Interviewer: The target is an ESX-1 secretion-associated protein from Micromonosporaceae.

Target sequence: MTGGSGDGFTVDPTALESFSKTSYARADDFDEIRGRLRDGAVGRSSFGIMPASFTLYEQYESCLDECLQALADGSEVMEVIADAVTAERDSYVNSDAAAQARFGG

Starting binder sequence: SSSDEIFESLSPEVRENIQLIFIAEPLFEVSAILPEAIEKGEKLPKSEKKAIKKDLKEFKKILKDMDSELAKAIKESIKYLEKILDKQ

Structure prediction before any mutation:
């Protein structure tokens, strides 16, 4: 039986900062994967002259474009999350500073 | 580690499509090699033929339950390449 104050739910600004940093890093990871997909892309001429090559290329191109967009969207979402968490961390820090300025009020 | 977390955060459809892109790109290499070898009357080395067969079998396993238009096109391409490879 530990002490009776075990429900101390407190938003830790350091934890918010760490989460935001991780979210930015995930945005970079999305961009890296997107870059790998883009760098590996092949053109229509690489498909040769096989009977199904036109259909394969059209489906490949459409699918690639959708994947690149999804990865860009994922990167943007991670940045939006990171920005929002940073703003929340700043709000807690500013509220604490304001409370201290009122003489421990 | 973070690559696995990124893939898991994507929709199942997007994850499938990324896998399909990575399968389709090596197929282009095979599609160029086999017709060229046949045109020249050359046989592929046994080790190269075996490696291609292994890759096609692995791709078929990954594709087993996929029904997208790209997956269907890749499956058709694999069938064509297997027939050509068997004649080598």
């Amino acid at each position: 039986m530990t002490g009776g104050s075990g429900d101390g739910f407190t938003v830790d600004p350091t934890a918010l900062e760490s989460f935001s940093k991780t979210s930015y890093a995930r945005a970079d990871d999305f961009d890296e994967i997107r870059g790998r997909l883009r760098d590996g892309a092949v053109g229509r001429s690489s498909f040769g002259i096989m009977p199904a090559s036109f259909t394969l290329y059209e489906q490949y191109e459409s699918c690639l474009d959708e994947c690149l967009q999804a990865l860009a969207d994922g990167s943007e979402v991670m940045e939006v999350i990171a920005d929002a968490v940073t703003a929340e961390r700043d709000s807690y820090v500013n509220s604490d500073a304001a409370a201290q300025a009122r003489f421990g009020g | 580690s973070s690559s696995d977390e990124i893939f898991e955060s994507l929709s199942p459809e997007v994850r499938e499509n990324i896998q399909l892109i990575f399968i389709a790109e090596p197929l282009f290499e095979v599609s160029a090699i086999l017709p060229e070898a046949i045109e020249k009357g050359e046989k592929l080395p046994k080790s190269e033929k075996k490696a291609i067969k292994k890759d096609l079998k692995e791709f078929k396993k990954i594709l087993k339950d996929m029904d997208s238009e790209l997956a269907k096109a890749i499956k058709e391409s694999i069938k064509y390449l297997e027939k050509i490879l068997d004649k080598q």

All structures and binding effects here are computed predictions, not experimental measurements.

The first variant combines S9D and Y80M. Binder S9, in helix 1, grazes target F30, and Y80, in helix 4, rests on target M50. Does the pair leave predicted affinity intact?

Designer: No, predicted affinity drops, so the starting design remains the parent. The variant cannot be placed reliably on the target, so no contacts show which mutation is responsible.

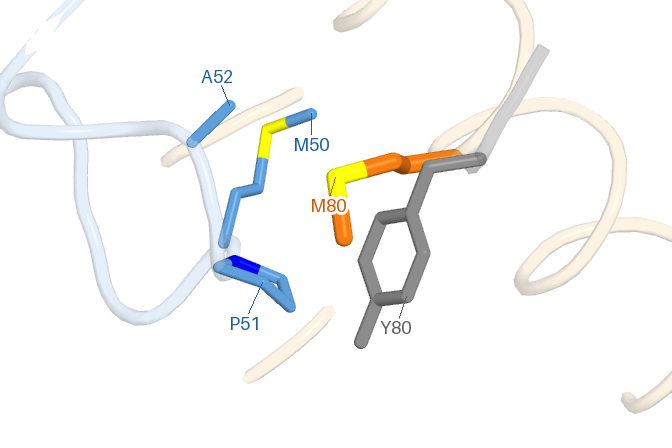
Y80M is shown with target M50, P51 and A52, with the old side chain gray, the new one orange and target residues blue. These views use one predicted model apiece and draw its polar contacts as dashes; some don't hold up in repeat predictions, and the text doesn't count them.

Interviewer: Binder I6, in helix 1, lies against target R26, D29, F30 and I33. E25, in helix 2, touches and hydrogen-bonds to target Y60. With I6W and E25Y, which way does predicted binding move, if at all?

Designer: Sharply downward, and the parent stays. No dependable bound arrangement emerges. Two bulky rings may crowd the interface, or the glutamate's hydrogen bond may be missed, but the effects cannot be separated.

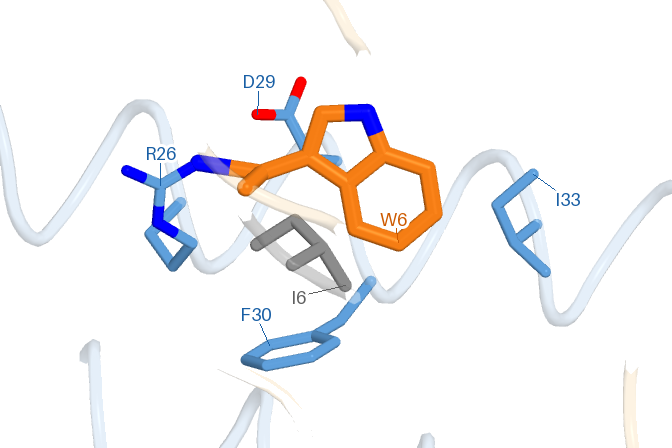
I6W is shown with target R26, D29, F30 and I33.

Interviewer: Binder A73, in helix 4, contacts target L56. True or false: compared with the parent, A73T changes predicted binding very little.

Designer: False; predicted binding improves, and A73T is carried forward. Threonine keeps the L56 contact and hydrogen-bonds to target Q59. Its methyl and hydroxyl groups probably suit this mixed nonpolar and polar spot. Elsewhere, binder P35 and S77 reach target I49 and M50, respectively, and binder F28 trades target F47 for Y57.

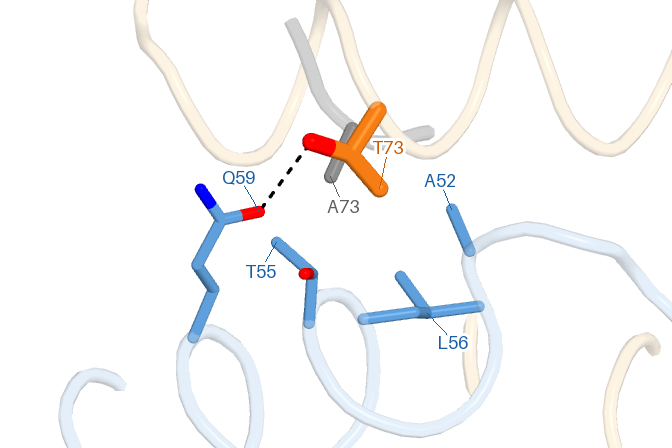
A73T is shown with target A52, T55, L56 and Q59.

Interviewer: Binder L70, also in helix 4, sits against target Q59, Y60 and C63. True or false: L70N would be expected to favor binding.

Designer: False; it is predicted to disfavor binding, so leucine stays. Asparagine only brushes C63, and binder T73 loses its hydrogen bond to target Q59. A polar amide seems a poor replacement for leucine's hydrophobic surface here.

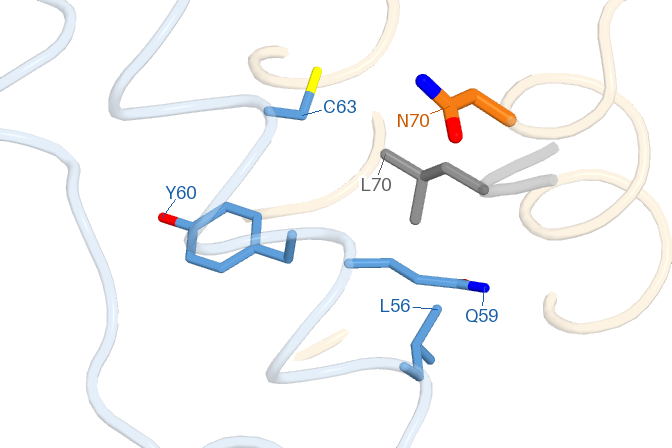
L70N is shown with target L56, Q59, Y60 and C63.

Interviewer: In binder helix 2, I21 meets target Y60, C63 and L64, while A32 scarcely reaches target G48. Do I21E and A32S leave affinity intact?

Designer: No, computed affinity drops, and neither is kept. E21 retains those neighbors and adds target L37, while S32 has no lasting contact. Binder E25 also loses its hydrogen bond to target Y60. Putting a charge in a largely hydrophobic patch is the likely cost, though I21E is not tested alone.

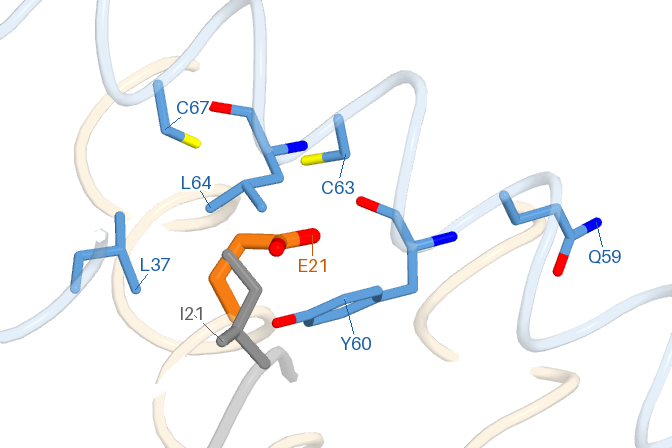
I21E is shown with target L37, Y60, C63 and L64.

Interviewer: On the same helix, F22 contacts target L37 and P35 contacts target I49. For F22E with P35E, what is the direction of any change?

Designer: Upward: modelled binding improves, and both join the parent. E22 hardly touches L37, but E35 lies against target G48 and I49. Binder S31 gains hydrogen bonds to the target backbone at F47 and I49. Removing proline may let the helix settle against that loop, although either mutation could account for the gain.

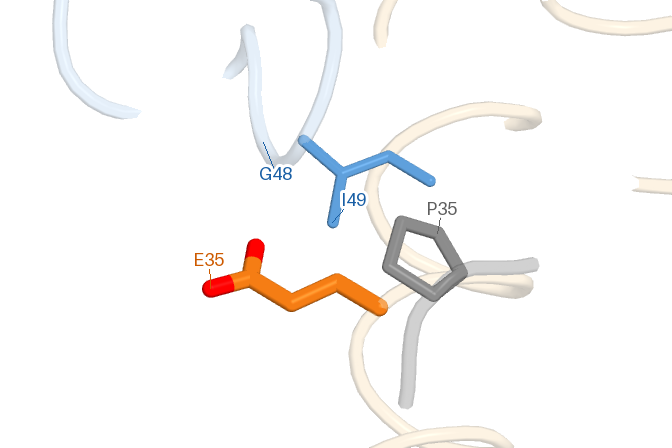
P35E is shown with target G48 and I49.

Interviewer: Binder I6 still rests on target R26, D29, F30 and I33. True or false: I6F makes very little difference to binding.

Designer: False; predicted binding improves, and F6 is kept. It touches the same residues, and its ring plausibly covers the nonpolar surface of F30 and I33 more fully. That comes despite lost hydrogen bonds from binder S2 to target D29 and binder S31 to target F47. The earlier tryptophan may have been too large, or E25Y may have caused that loss.

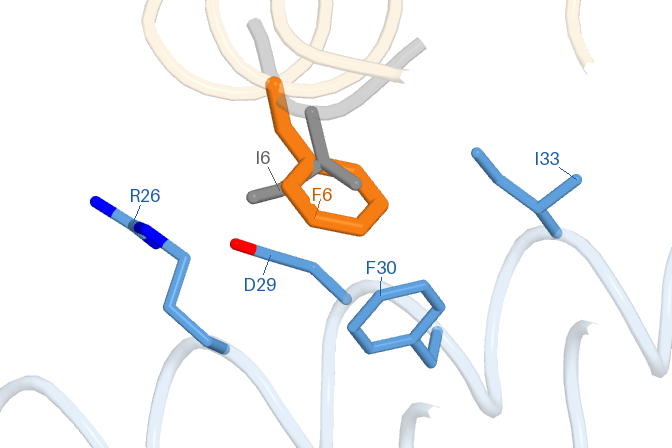
I6F is shown with target R26, D29, F30 and I33.

Interviewer: Binder L10, in the loop after helix 1, lightly touches target F30 and I33. True or false: relative to the parent, L10S would favor binding.

Designer: False; it is expected to weaken binding, so L10 remains. Serine makes no steady target contact, though binder S2 regains its hydrogen bond to target D29. Leucine's light contacts hardly explain the loss; it may help shelter the hydrophobic patch or shape the loop.

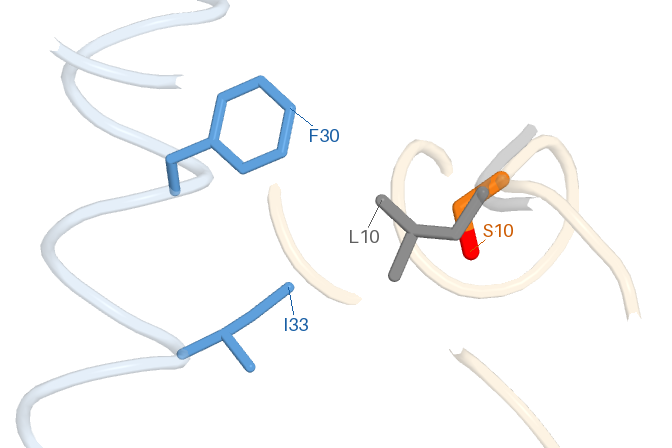
L10S is shown with target F30 and I33.

Interviewer: Binder F6 covers target R26, D29, F30 and I33, and E35 touches target I49. Does affinity hold with F6D and E35M?

Designer: No, predicted affinity falls, and the parent is unchanged. D6 touches only target D29, bringing negative charges together, while M35 meets target G48. Repulsion and lost hydrophobic cover at position 6 are plausible causes, but E35M may contribute.

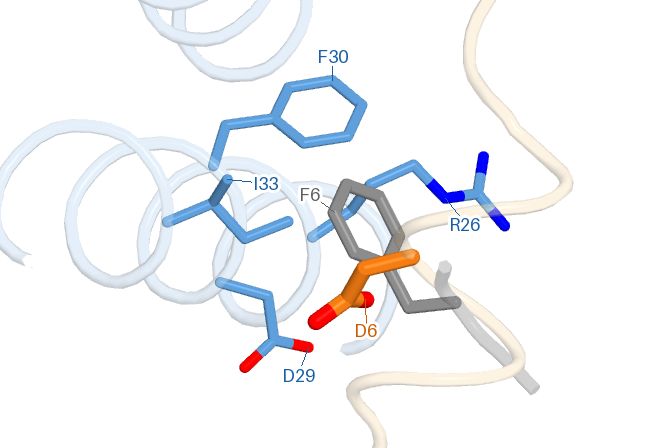
F6D is shown with target R26, D29, F30 and I33.

Interviewer: Next, F6I restores isoleucine at that same patch, together with F28L. Binder F28, in helix 2, nestles among target V42, L56, Y57 and Y60. Which way does binding go, if either?

Designer: Downward: computed binding deteriorates, so both phenylalanines stay. I6 reaches only target D29 and I33, whereas L28 keeps the neighbors you name. Binder E22 loses the parent's salt bridge to target R36 and its contact with L37. Undoing I6F could be enough to explain this, leaving the effect of F28L uncertain.

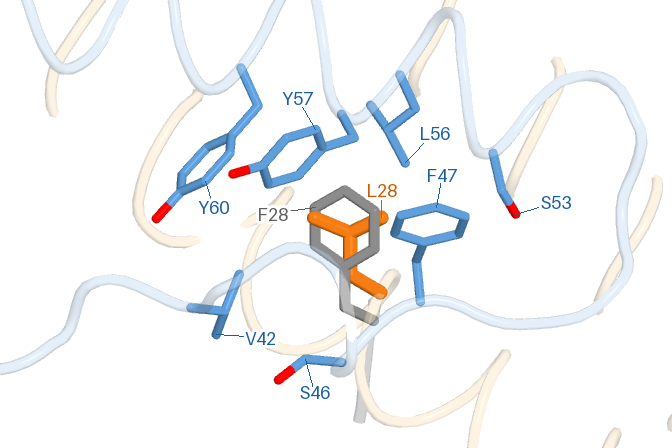
F28L is shown with target V42, L56, Y57 and Y60.

Interviewer: In binder helix 2, N17 touches target C63 and C67, while A32 has no stable target contact. True or false: N17M with A32D changes binding very little.

Designer: False; modelled binding improves, and both are carried forward. M17 spans target C63, E66 and C67, while D32 still has no steady partner. A flexible, nonpolar methionine may suit the cysteines better than an amide, though the pairing prevents assigning credit. Binder E13 also ends up near the like-charged target E66.

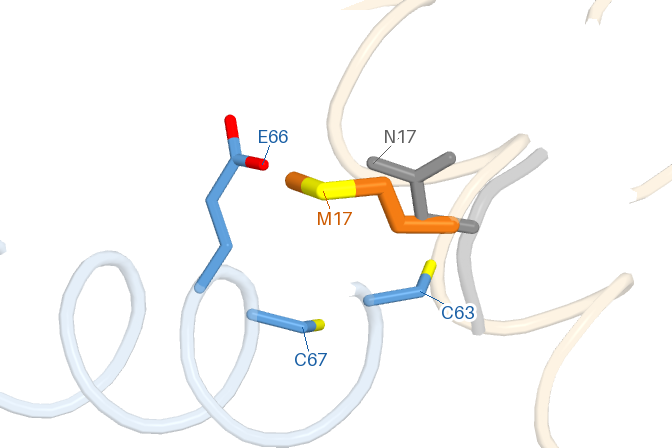
N17M is shown with target C63, E66 and C67.

Interviewer: Binder I84, in helix 4, leans on target I49. True or false: I84E would favor binding.

Designer: False; predicted binding is essentially unaffected, and the parent keeps I84. Glutamate still touches I49, perhaps through its nonpolar stem while the charge stays in water.

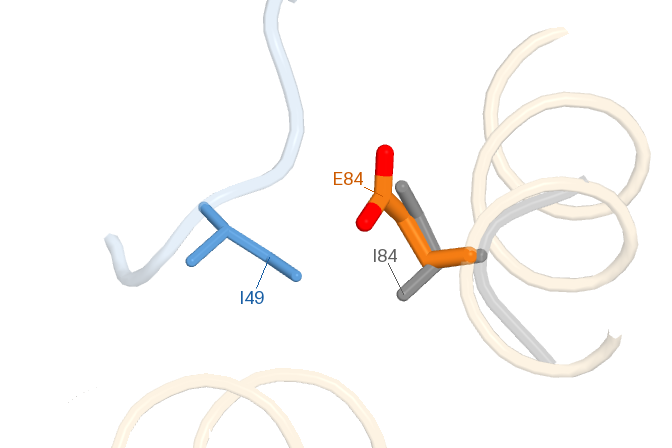
I84E is shown with target I49.

Interviewer: Binder E22 forms a salt bridge with target R36 and contacts L37. Does E22W leave affinity intact?

Designer: Yes, predicted affinity is about the same, and E22 stays. Tryptophan keeps the L37 contact without the salt bridge, and binder I18 gains contact with target C67. Nonpolar packing may offset the lost charge pair, or that pair may be worth little.

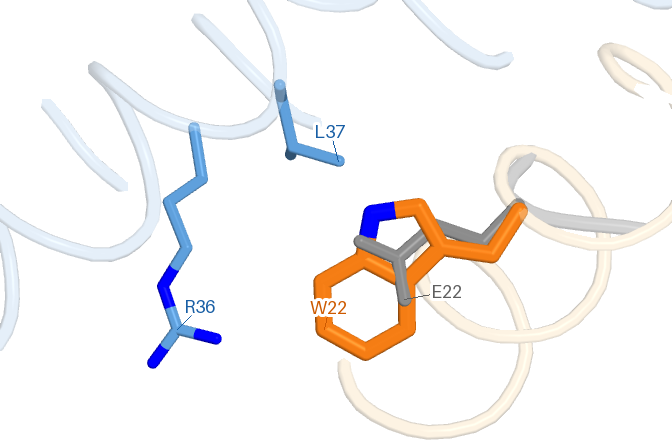
E22W is shown with target R36 and L37.

Interviewer: Binder E35 lies on target G48 and I49, and E69, in helix 4, skims target Q59. What is the direction of any change with E35D and E69N?

Designer: There is no clear shift in computed binding, so neither is adopted. D35 keeps those contacts and hydrogen-bonds to the target backbone at I49, while binder S31 loses its own bond there. That exchange may cancel out. N69 remains only marginally in touch with target Q59.

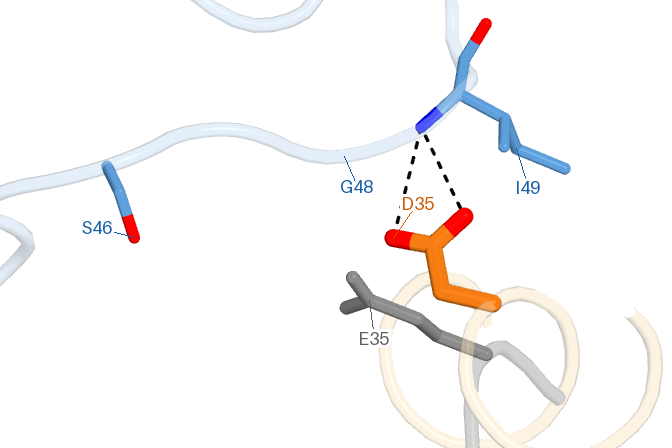
E35D is shown with target S46, G48 and I49.

Interviewer: E35R reverses the binder's charge beside target G48 and I49. True or false: it changes binding very little.

Designer: True, in the prediction, and E35 is retained. Arginine touches target F47 as well as G48 and I49. Since glutamate and arginine fare alike, this uncharged stretch of loop seems indifferent to the sign of the charge.

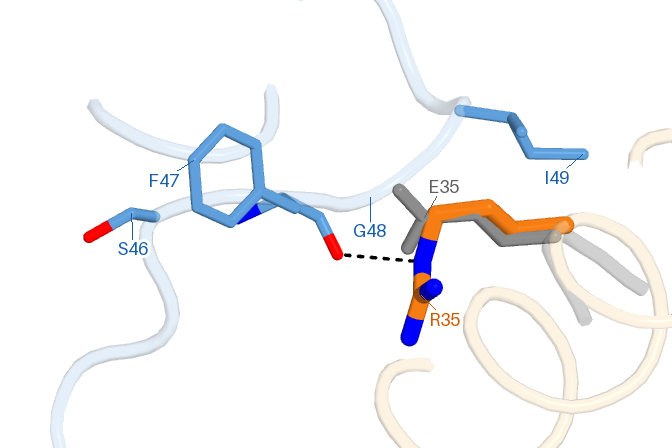
E35R is shown with target S46, F47, G48 and I49.

Interviewer: Binder L70 still contacts target Q59, Y60 and C63. True or false: L70F would favor binding.

Designer: False; expected binding is about unchanged, so L70 stays. Phenylalanine keeps those contacts and adds target L56, while binder A24 loses touch with target Y60. Taken with L70N, this suggests that hydrophobic character matters here more than extra size.

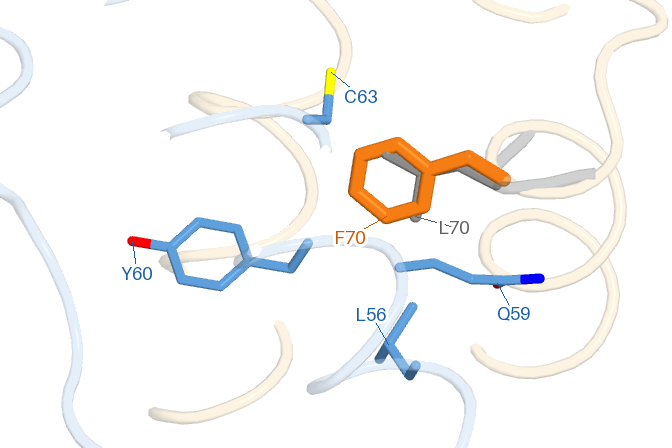
L70F is shown with target L56, Q59, Y60 and C63.

Interviewer: Which design comes out best overall?

Designer: The parent carrying I6F, N17M, F22E, A32D, P35E and A73T. It is predicted to bind far better than the start, with a confidently modelled interface.

Final sequence: SSSDEFFESLSPEVREMIQLIEIAEPLFEVSDILEEAIEKGEKLPKSEKKAIKKDLKEFKKILKDMDSELAKTIKESIKYLEKILDKQ

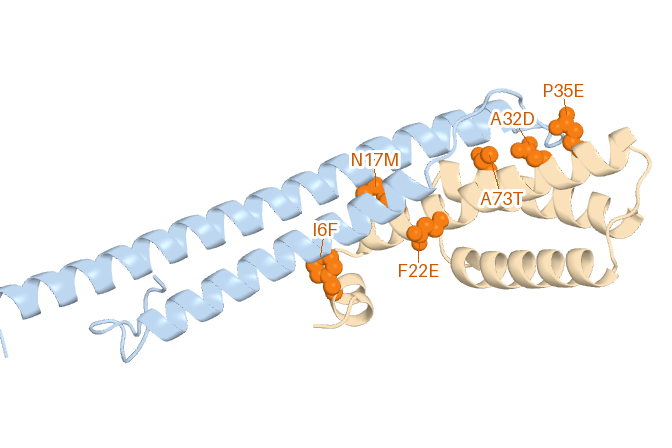
The whole final complex is shown with the target pale blue, the binder pale orange and side chains that differ from the start as orange spheres.

Interviewer: What does this target want from a binder?

Designer: The predictions favor a broad hydrophobic face with a few well-placed polar groups. Single mutations support phenylalanine at binder position 6 against target F30 and I33, with leucine nearby at 10. They also support leucine or phenylalanine at 70 against target Y60 and C63, and threonine at 73 to meet target L56 and Q59.

Contacts and paired mutations suggest the rest, with less certainty. Nonpolar M17 and I21 cover the region around target C63 and C67, while F28 and the hydrogen-bonding E25 engage target Y60. Binder S31 and Y80 offer hydroxyls at the target loop around I49 and M50. There is more freedom at binder position 22, which takes glutamate or tryptophan, at 35, which takes either charge, and at 84, which takes isoleucine or glutamate.

The predictions disfavor small polar replacements at binder positions 10 and 70. On paired evidence alone, they also argue against acidic residues at 6 and 21, against S9D with Y80M, and most strongly against I6W with E25Y.